# Designing a nanobody against a DUF4312 family protein

The target is a DUF4312 family protein from Thermoanaerobacteraceae: MYKEFEKKLKIKGNGETIEEVFNKIFSQIKSRLVEKTKELLIRIEPKSVVIINARKIVYTERFLGLFFPRKRTFYEIETEITVRVGIIEISQIKFEESENKLSFLCNLKK

The starting nanobody, numbered sequentially along its chain, is: DVQLQASGGGSVQAGGSLRLSCVASQNTFNLFYAGWYRQVPGSQRERVALIILDYTEYAGSVEGRFTISRDNAKNSIYLQMNNLKPEDSAVYYCRAKTFGDYWGQGTQVTVSS

Here is the predicted structure of the unmutated complex.
Amino acid sequence: MYKEFEKKLKIKGNGETIEEVFNKIFSQIKSRLVEKTKELLIRIEPKSVVIINARKIVYTERFLGLFFPRKRTFYEIETEITVRVGIIEISQIKFEESENKLSFLCNLKK
Amino acid sequence: DVQLQASGGGSVQAGGSLRLSCVASQNTFNLFYAGWYRQVPGSQRERVALIILDYTEYAGSVEGRFTISRDNAKNSIYLQMNNLKPEDSAVYYCRAKTFGDYWGQGTQVTVSS
């Protein structure tokens, strides 16, 4: 049985560039959805992305104390992502158990 | 799957302007993570502009001349190109990276001196 529903996910990412942060955030969506369901996940449709928390950490990297200072930037961003998810409910499949091919065929002929 | 359709290319004299558009095929698809790339025959594609939510980034060669924007209501991103130079001549491609990696078919930009 195919079902669609909306799911909200809170996903964090970090990195030295904004692009790195969002690559990490978006790459987690599928794994987070798969982790939460035993059903077959066949469709993921993004609806919205909201930034819950964003932090920029700027620090100075030094060699031999104060010689050759260099500014470094580190970002931490938490998002709430709303997705529309499509699944097939494989847990509702009803299987017939069969011992062997000849026995199965004989039973069907009756 | 999402299809991206790029348009707005053409021929213009140096110093002129063009506006490229890229429309996603699905009305509910958002272009949260998208960009514009360009390619001259025989070269690799280079990223010209990037937009992630409200964050933008540009290649140094186009900074100050090009502007990327997004209109969520029209499911579109744009590239406004001002003060065009012959070196900007290329096929321009849009790209979307939300739940996959999708490319538009490209639109040719030709800048004559």

All structures and outcomes here come from computation, not measurement.

## 1. Mutant I52F

Binder I52, in CDR2, packs against I18 and F22 on the target's helix. As a result of I52F, predicted affinity decreases. The mutant has no reliable binding pose, perhaps because a rigid ring fits poorly where isoleucine sat.

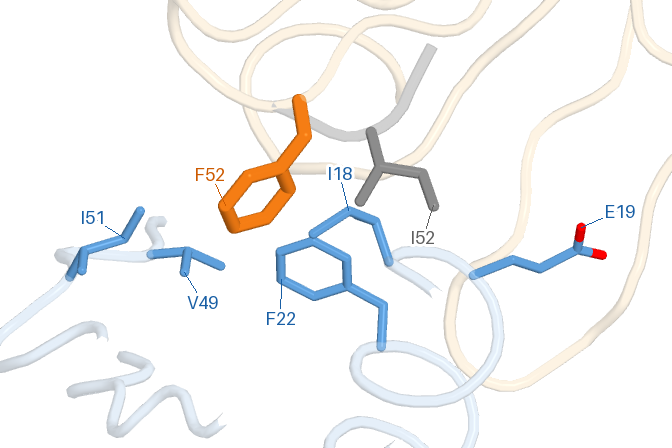
I52F near target I18, E19 and F22, with the old side chain gray, the new one orange and target residues blue. The close-ups each come from a single predicted structure, whose polar contacts are dashed; the discussion ignores those that don't recur across predictions.

## 2. Mutant F32S/F99N

Binder F32 (CDR1) covers target strand residues K47, S48 and V49, while F99 (CDR3) meets target I29, I44, E45 and P46. Our calculations indicate that F32S with F99N disfavors complex formation. No dependable pose emerges. Both edits trade a large nonpolar surface for a small polar group, and either could be responsible.

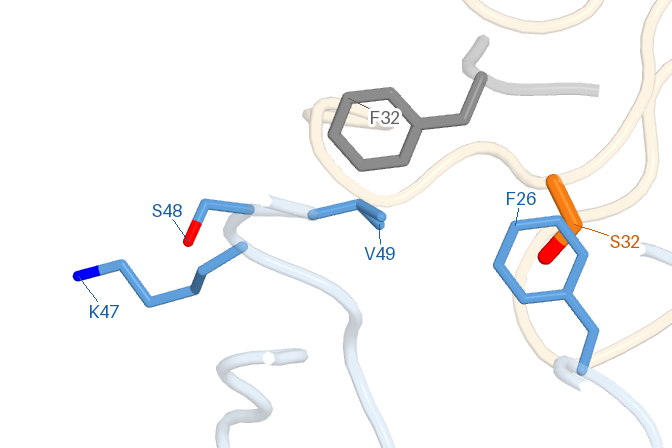
F32S, laid onto the parent's pose, near target K47, S48 and V49.

## 3. Mutant L53V

Binder L53, in CDR2, touches target F22, V49 and I51. Upon L53V, the complex is predicted to form more readily. Valine keeps F22 and V49 but gives up I51, and binder Y33 loses its hydrogen bond to target N23. These losses do not explain the gain, though the shorter side chain may fit more comfortably. This mutant becomes the parent sequence.

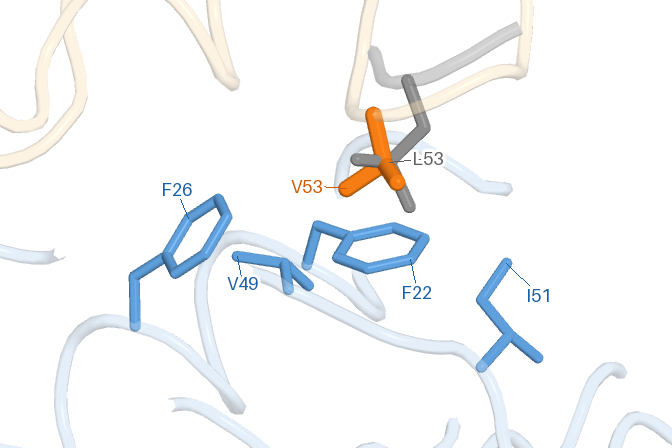
L53V near target F22, V49 and I51.

## 4. Mutant F29Y/Y55D

Binder F29 (CDR1) rests on target I29 and P46, and Y55 (CDR2) on target I18. In silico, F29Y with Y55D should lower affinity. The pose becomes uncertain. Aspartate is a poor partner for nonpolar I18, but the hydroxyl added at position 29 may also matter.

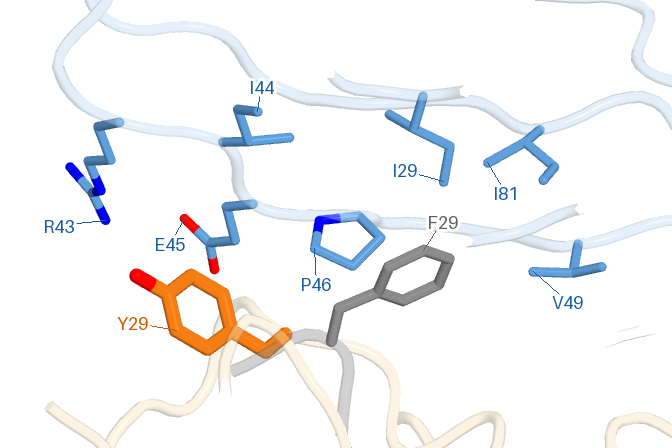
F29Y, laid onto the parent's pose, near target I29 and P46.

## 5. Mutant I52T

In the parent sequence, binder I52 lies against target E19 and F22. As a result of I52T, predicted affinity decreases sharply, and no credible pose remains. Threonine keeps isoleucine's branching but is smaller and polar, so the site probably needs a nonpolar group of the right size.

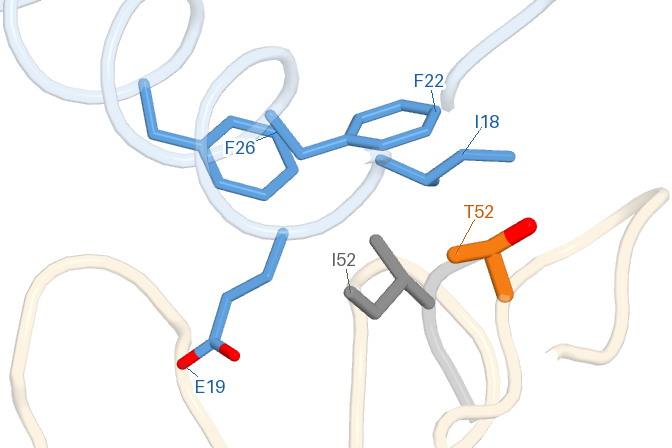
I52T near target I18, E19 and F22.

## 6. Mutant Y55L

Binder Y55 contacts target I18. Our calculations indicate that Y55L disfavors complex formation. The binder cannot be placed with confidence. Leucine is hydrophobic, so that property alone seems insufficient, and tyrosine's flat ring or longer reach may be needed.

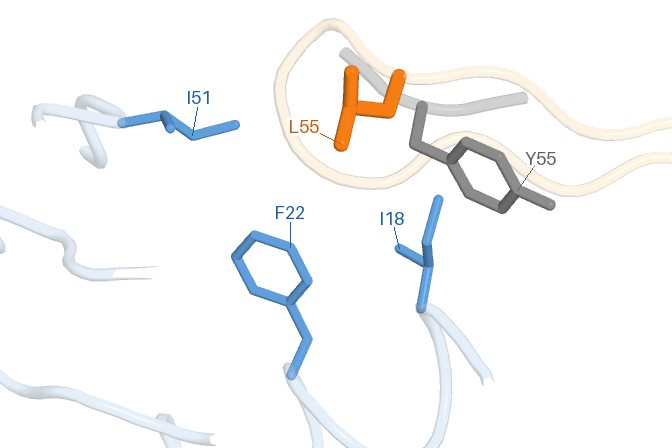
Y55L near target I18 and F22.

## 7. Mutant I52S/V53L

Binder I52 touches target E19 and F22, and V53 touches target F22 and V49. Upon I52S and V53L, the modelled complex forms far less readily, with no trustworthy pose. Restoring leucine undoes an earlier gain, while serine strips away even more nonpolar surface than threonine did. Both may contribute.

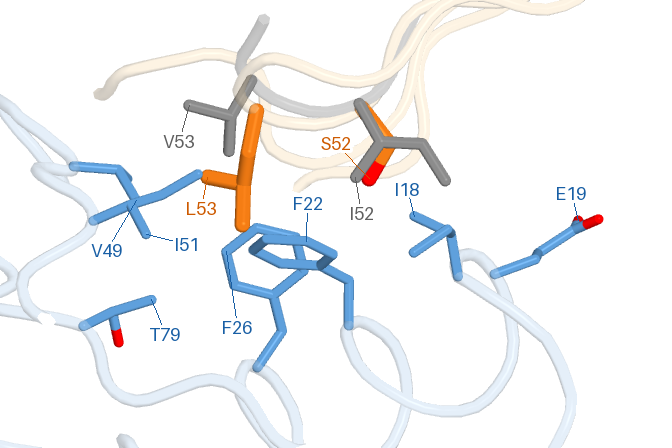
I52S and V53L, laid onto the parent's pose, near target E19, F22 and V49.

## 8. Mutant Y55R/T98S

Binder Y55 leans on target I18, and T98 (CDR3) on target F26. In silico, Y55R with T98S should lower affinity greatly. No convincing pose is found. Arginine brings a charge to a nonpolar contact and serine removes a methyl group, but this mutant cannot separate their effects.

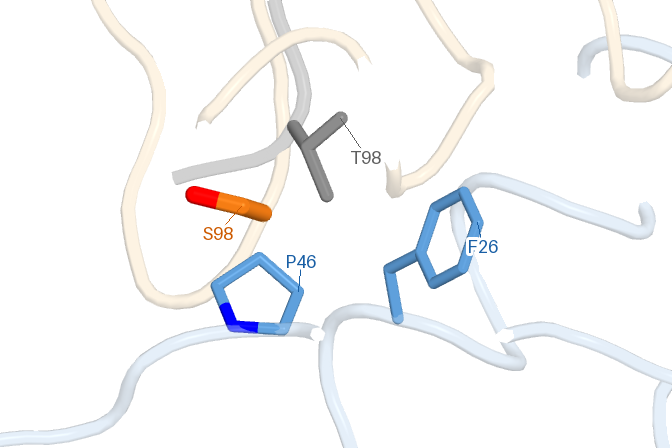
T98S near target F26 and P46.

## 9. Mutant F29S/T98S

Binder F29 sits against target I29 and P46, and T98 against target F26. With F29S and T98S, predicted affinity roughly holds. S29 only grazes target E45 and P46, and S98 just reaches F26. Neither original contact appears essential, which points to Y55R as the likelier problem in mutant 8. The parent sequence is retained.

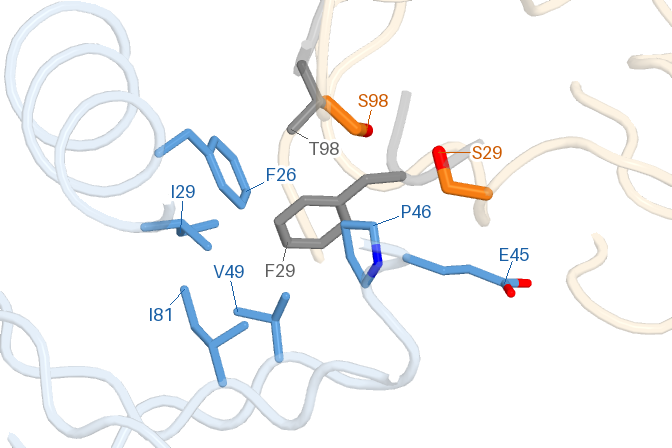
F29S and T98S near target F26, I29 and P46.

## 10. Mutant N27R/T28E

In CDR1, binder N27 brushes target R43 and E45, and T28 brushes target P46. Our calculations indicate that N27R with T28E favors complex formation. R27 remains peripheral, whereas E28 packs against R43 and E45 and forms a salt bridge with R43. That charge pair is a plausible cause, although neither edit is tested alone. Both enter the parent sequence.

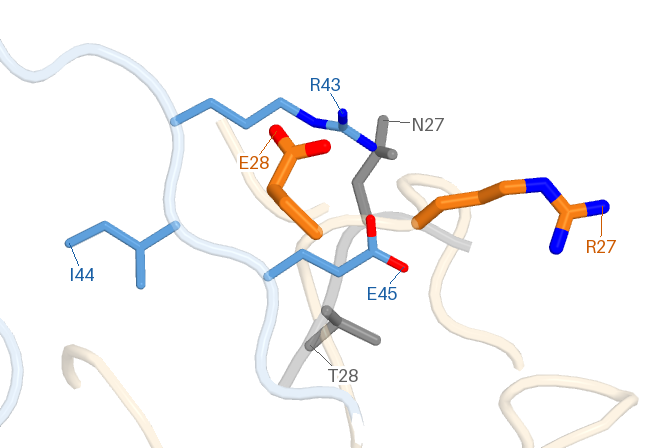
N27R and T28E near target R43, I44 and E45.

## 11. Mutant F29V/F99M

Binder F29 now has no persistent target contact, while F99 lies on target I29, I44 and P46. Upon F29V and F99M, the complex is expected to form more readily. V29 also stays clear of the target, and M99 keeps the same three partners. Flexible methionine may follow this nonpolar surface better, or valine may help the loop settle; the contacts cannot decide. Both edits are carried forward.

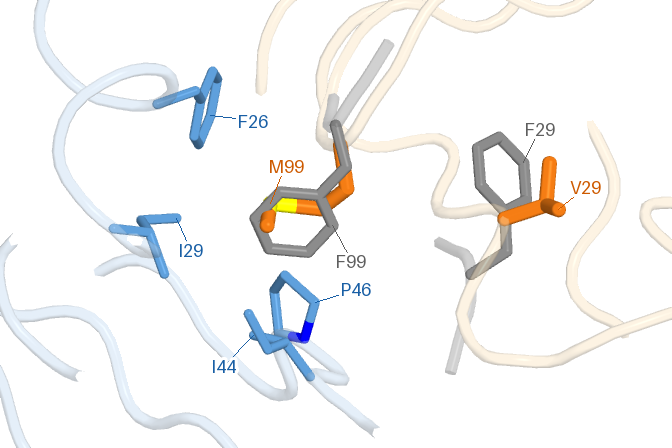
F29V and F99M near target I29, I44 and P46.

## 12. Mutant Y33S

Binder Y33, in CDR1, hydrogen-bonds to target E19 and packs against E19, N23 and F26. In silico, Y33S should not appreciably alter affinity. Serine retains only F26, so tyrosine's other contacts apparently bring little net benefit. The parent sequence keeps Y33.

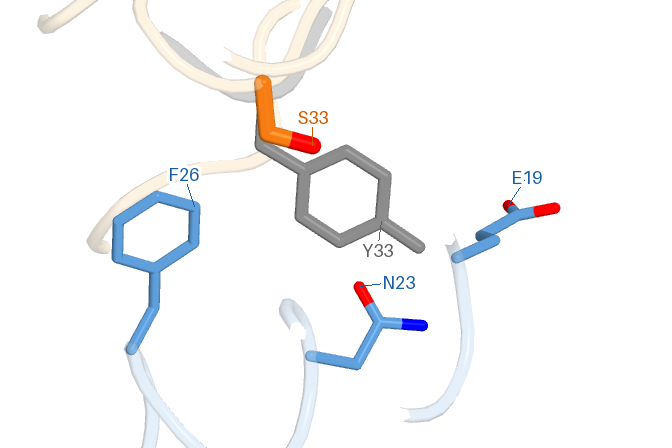
Y33S near target E19, N23 and F26.

## 13. Mutant L50K

Binder L50, in CDR2, rests against target E19. As a result of L50K, predicted affinity decreases. Lysine forms a salt bridge with E19, but elsewhere binder R27 comes close to the like-charged target R43. That repulsion, or the cost of drawing lysine out of water, may outweigh the new bridge. L50 stays.

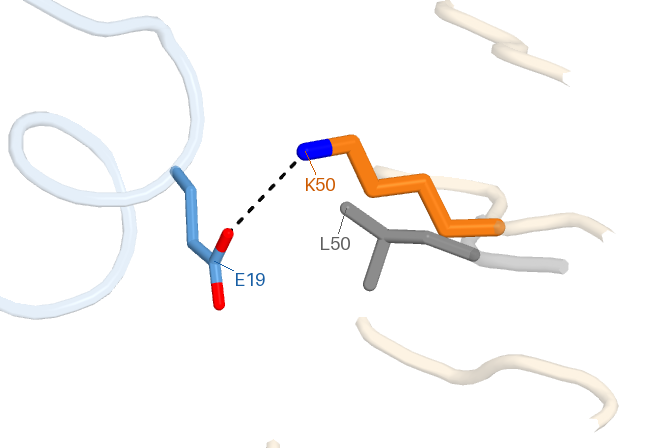
L50K near target E19.

## 14. Mutant N30G

Binder N30, in CDR1, packs against target P46 and hydrogen-bonds to its backbone. Our calculations indicate that N30G favors complex formation. Glycine only skims P46, but binder E28 gains contact with target I44, and binder F32 with target F26. Removing the side chain probably lets the loop seat its other residues better. N30G joins the parent sequence.

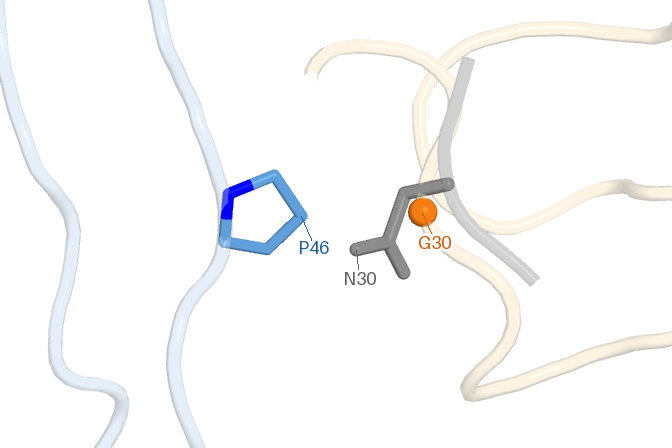
N30G near target P46.

## 15. Mutant K97F/M99I

In CDR3, binder K97 lightly touches target N23, and M99 covers target I29, I44 and P46. Upon K97F and M99I, the complex is predicted to form less readily. F97 finds no lasting partner and I99 keeps methionine's contacts, but the E28 and F32 contacts gained in mutant 14 disappear. Either edit may shift how CDR1 meets the target. Neither is kept.

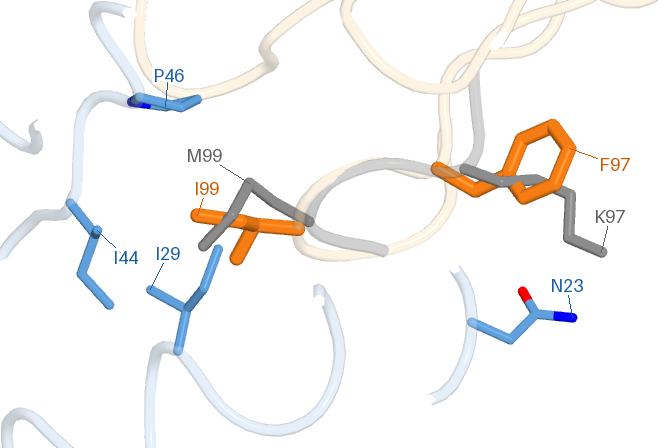
K97F and M99I near target N23, I29, I44 and P46.

## 16. Mutant I52S

Binder I52 now contacts target I18, E19 and F22. In silico, I52S should lower affinity substantially. Even without an accompanying edit, serine leaves no reliable pose. Together with the phenylalanine and threonine results, this suggests that the helix needs isoleucine's combination of size, shape and hydrophobicity.

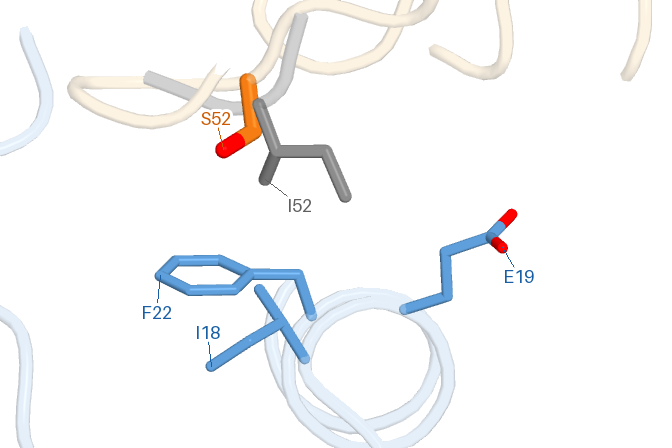
I52S, laid onto the parent's pose, near target I18, E19 and F22.

## 17. Mutant F32W/Y33F

Binder F32 spans target F26 and P46 through V49. Binder Y33 touches target E19, N23 and F26, hydrogen-bonding to the first two. With F32W and Y33F, predicted affinity is about unchanged. W32 keeps its partners and adds a hydrogen bond to the P46 backbone, while F33 loses both hydrogen bonds and gains target F22. The changes may offset each other, or each may matter little. The parent sequence stands.

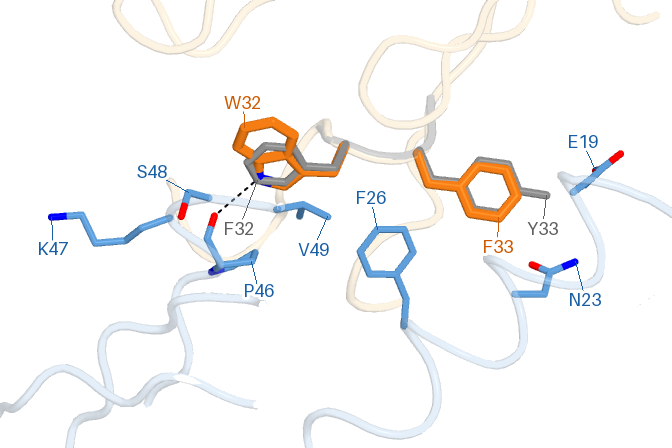
F32W and Y33F near target E19, N23, F26 and P46 through V49.

## The final design

The best design is mutant 14, which carries N27R, T28E, F29V, N30G, L53V and F99M. It has a confidently modelled interface and is predicted to bind far better than the starting nanobody.

Its sequence is: DVQLQASGGGSVQAGGSLRLSCVASQREVGLFYAGWYRQVPGSQRERVALIIVDYTEYAGSVEGRFTISRDNAKNSIYLQMNNLKPEDSAVYYCRAKTMGDYWGQGTQVTVSS

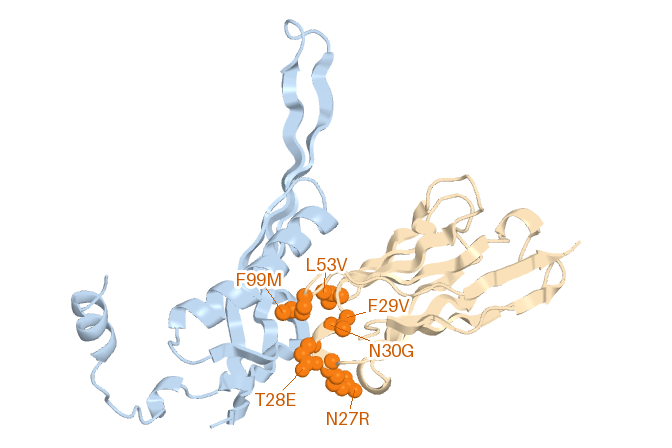
The final complex, with the target pale blue, the binder pale orange and side chains that differ from the start as orange spheres.

## What this target wants from a binder

The predictions favor well-fitted nonpolar contacts across the target's helix and neighboring strand. On the helix, binder I52 against I18, E19 and F22 is especially sensitive to change. Beside it, the models prefer tyrosine at 55 against target I18, and valine over leucine at 53 against target F22 and V49.

Along the strand, the favored binder has an aromatic ring at 32 over target F26 and P46 through V49, and methionine at 99 over target I29, I44 and P46. Glutamate at 28 pairs with target R43, and glycine at 30 appears to help CDR1 settle. The support for E28 and M99 comes only from paired edits. Framework R47 keeps a salt bridge with target E19, though its contribution is untested, and binder positions 29, 33 and 98 appear to tolerate smaller side chains.

The predictions argue against bulky or small polar residues at 52, replacing Y55, making 32 and 99 both polar, and lysine at 50. An added salt bridge or hydrogen bond does not by itself raise predicted affinity; fit appears to matter more.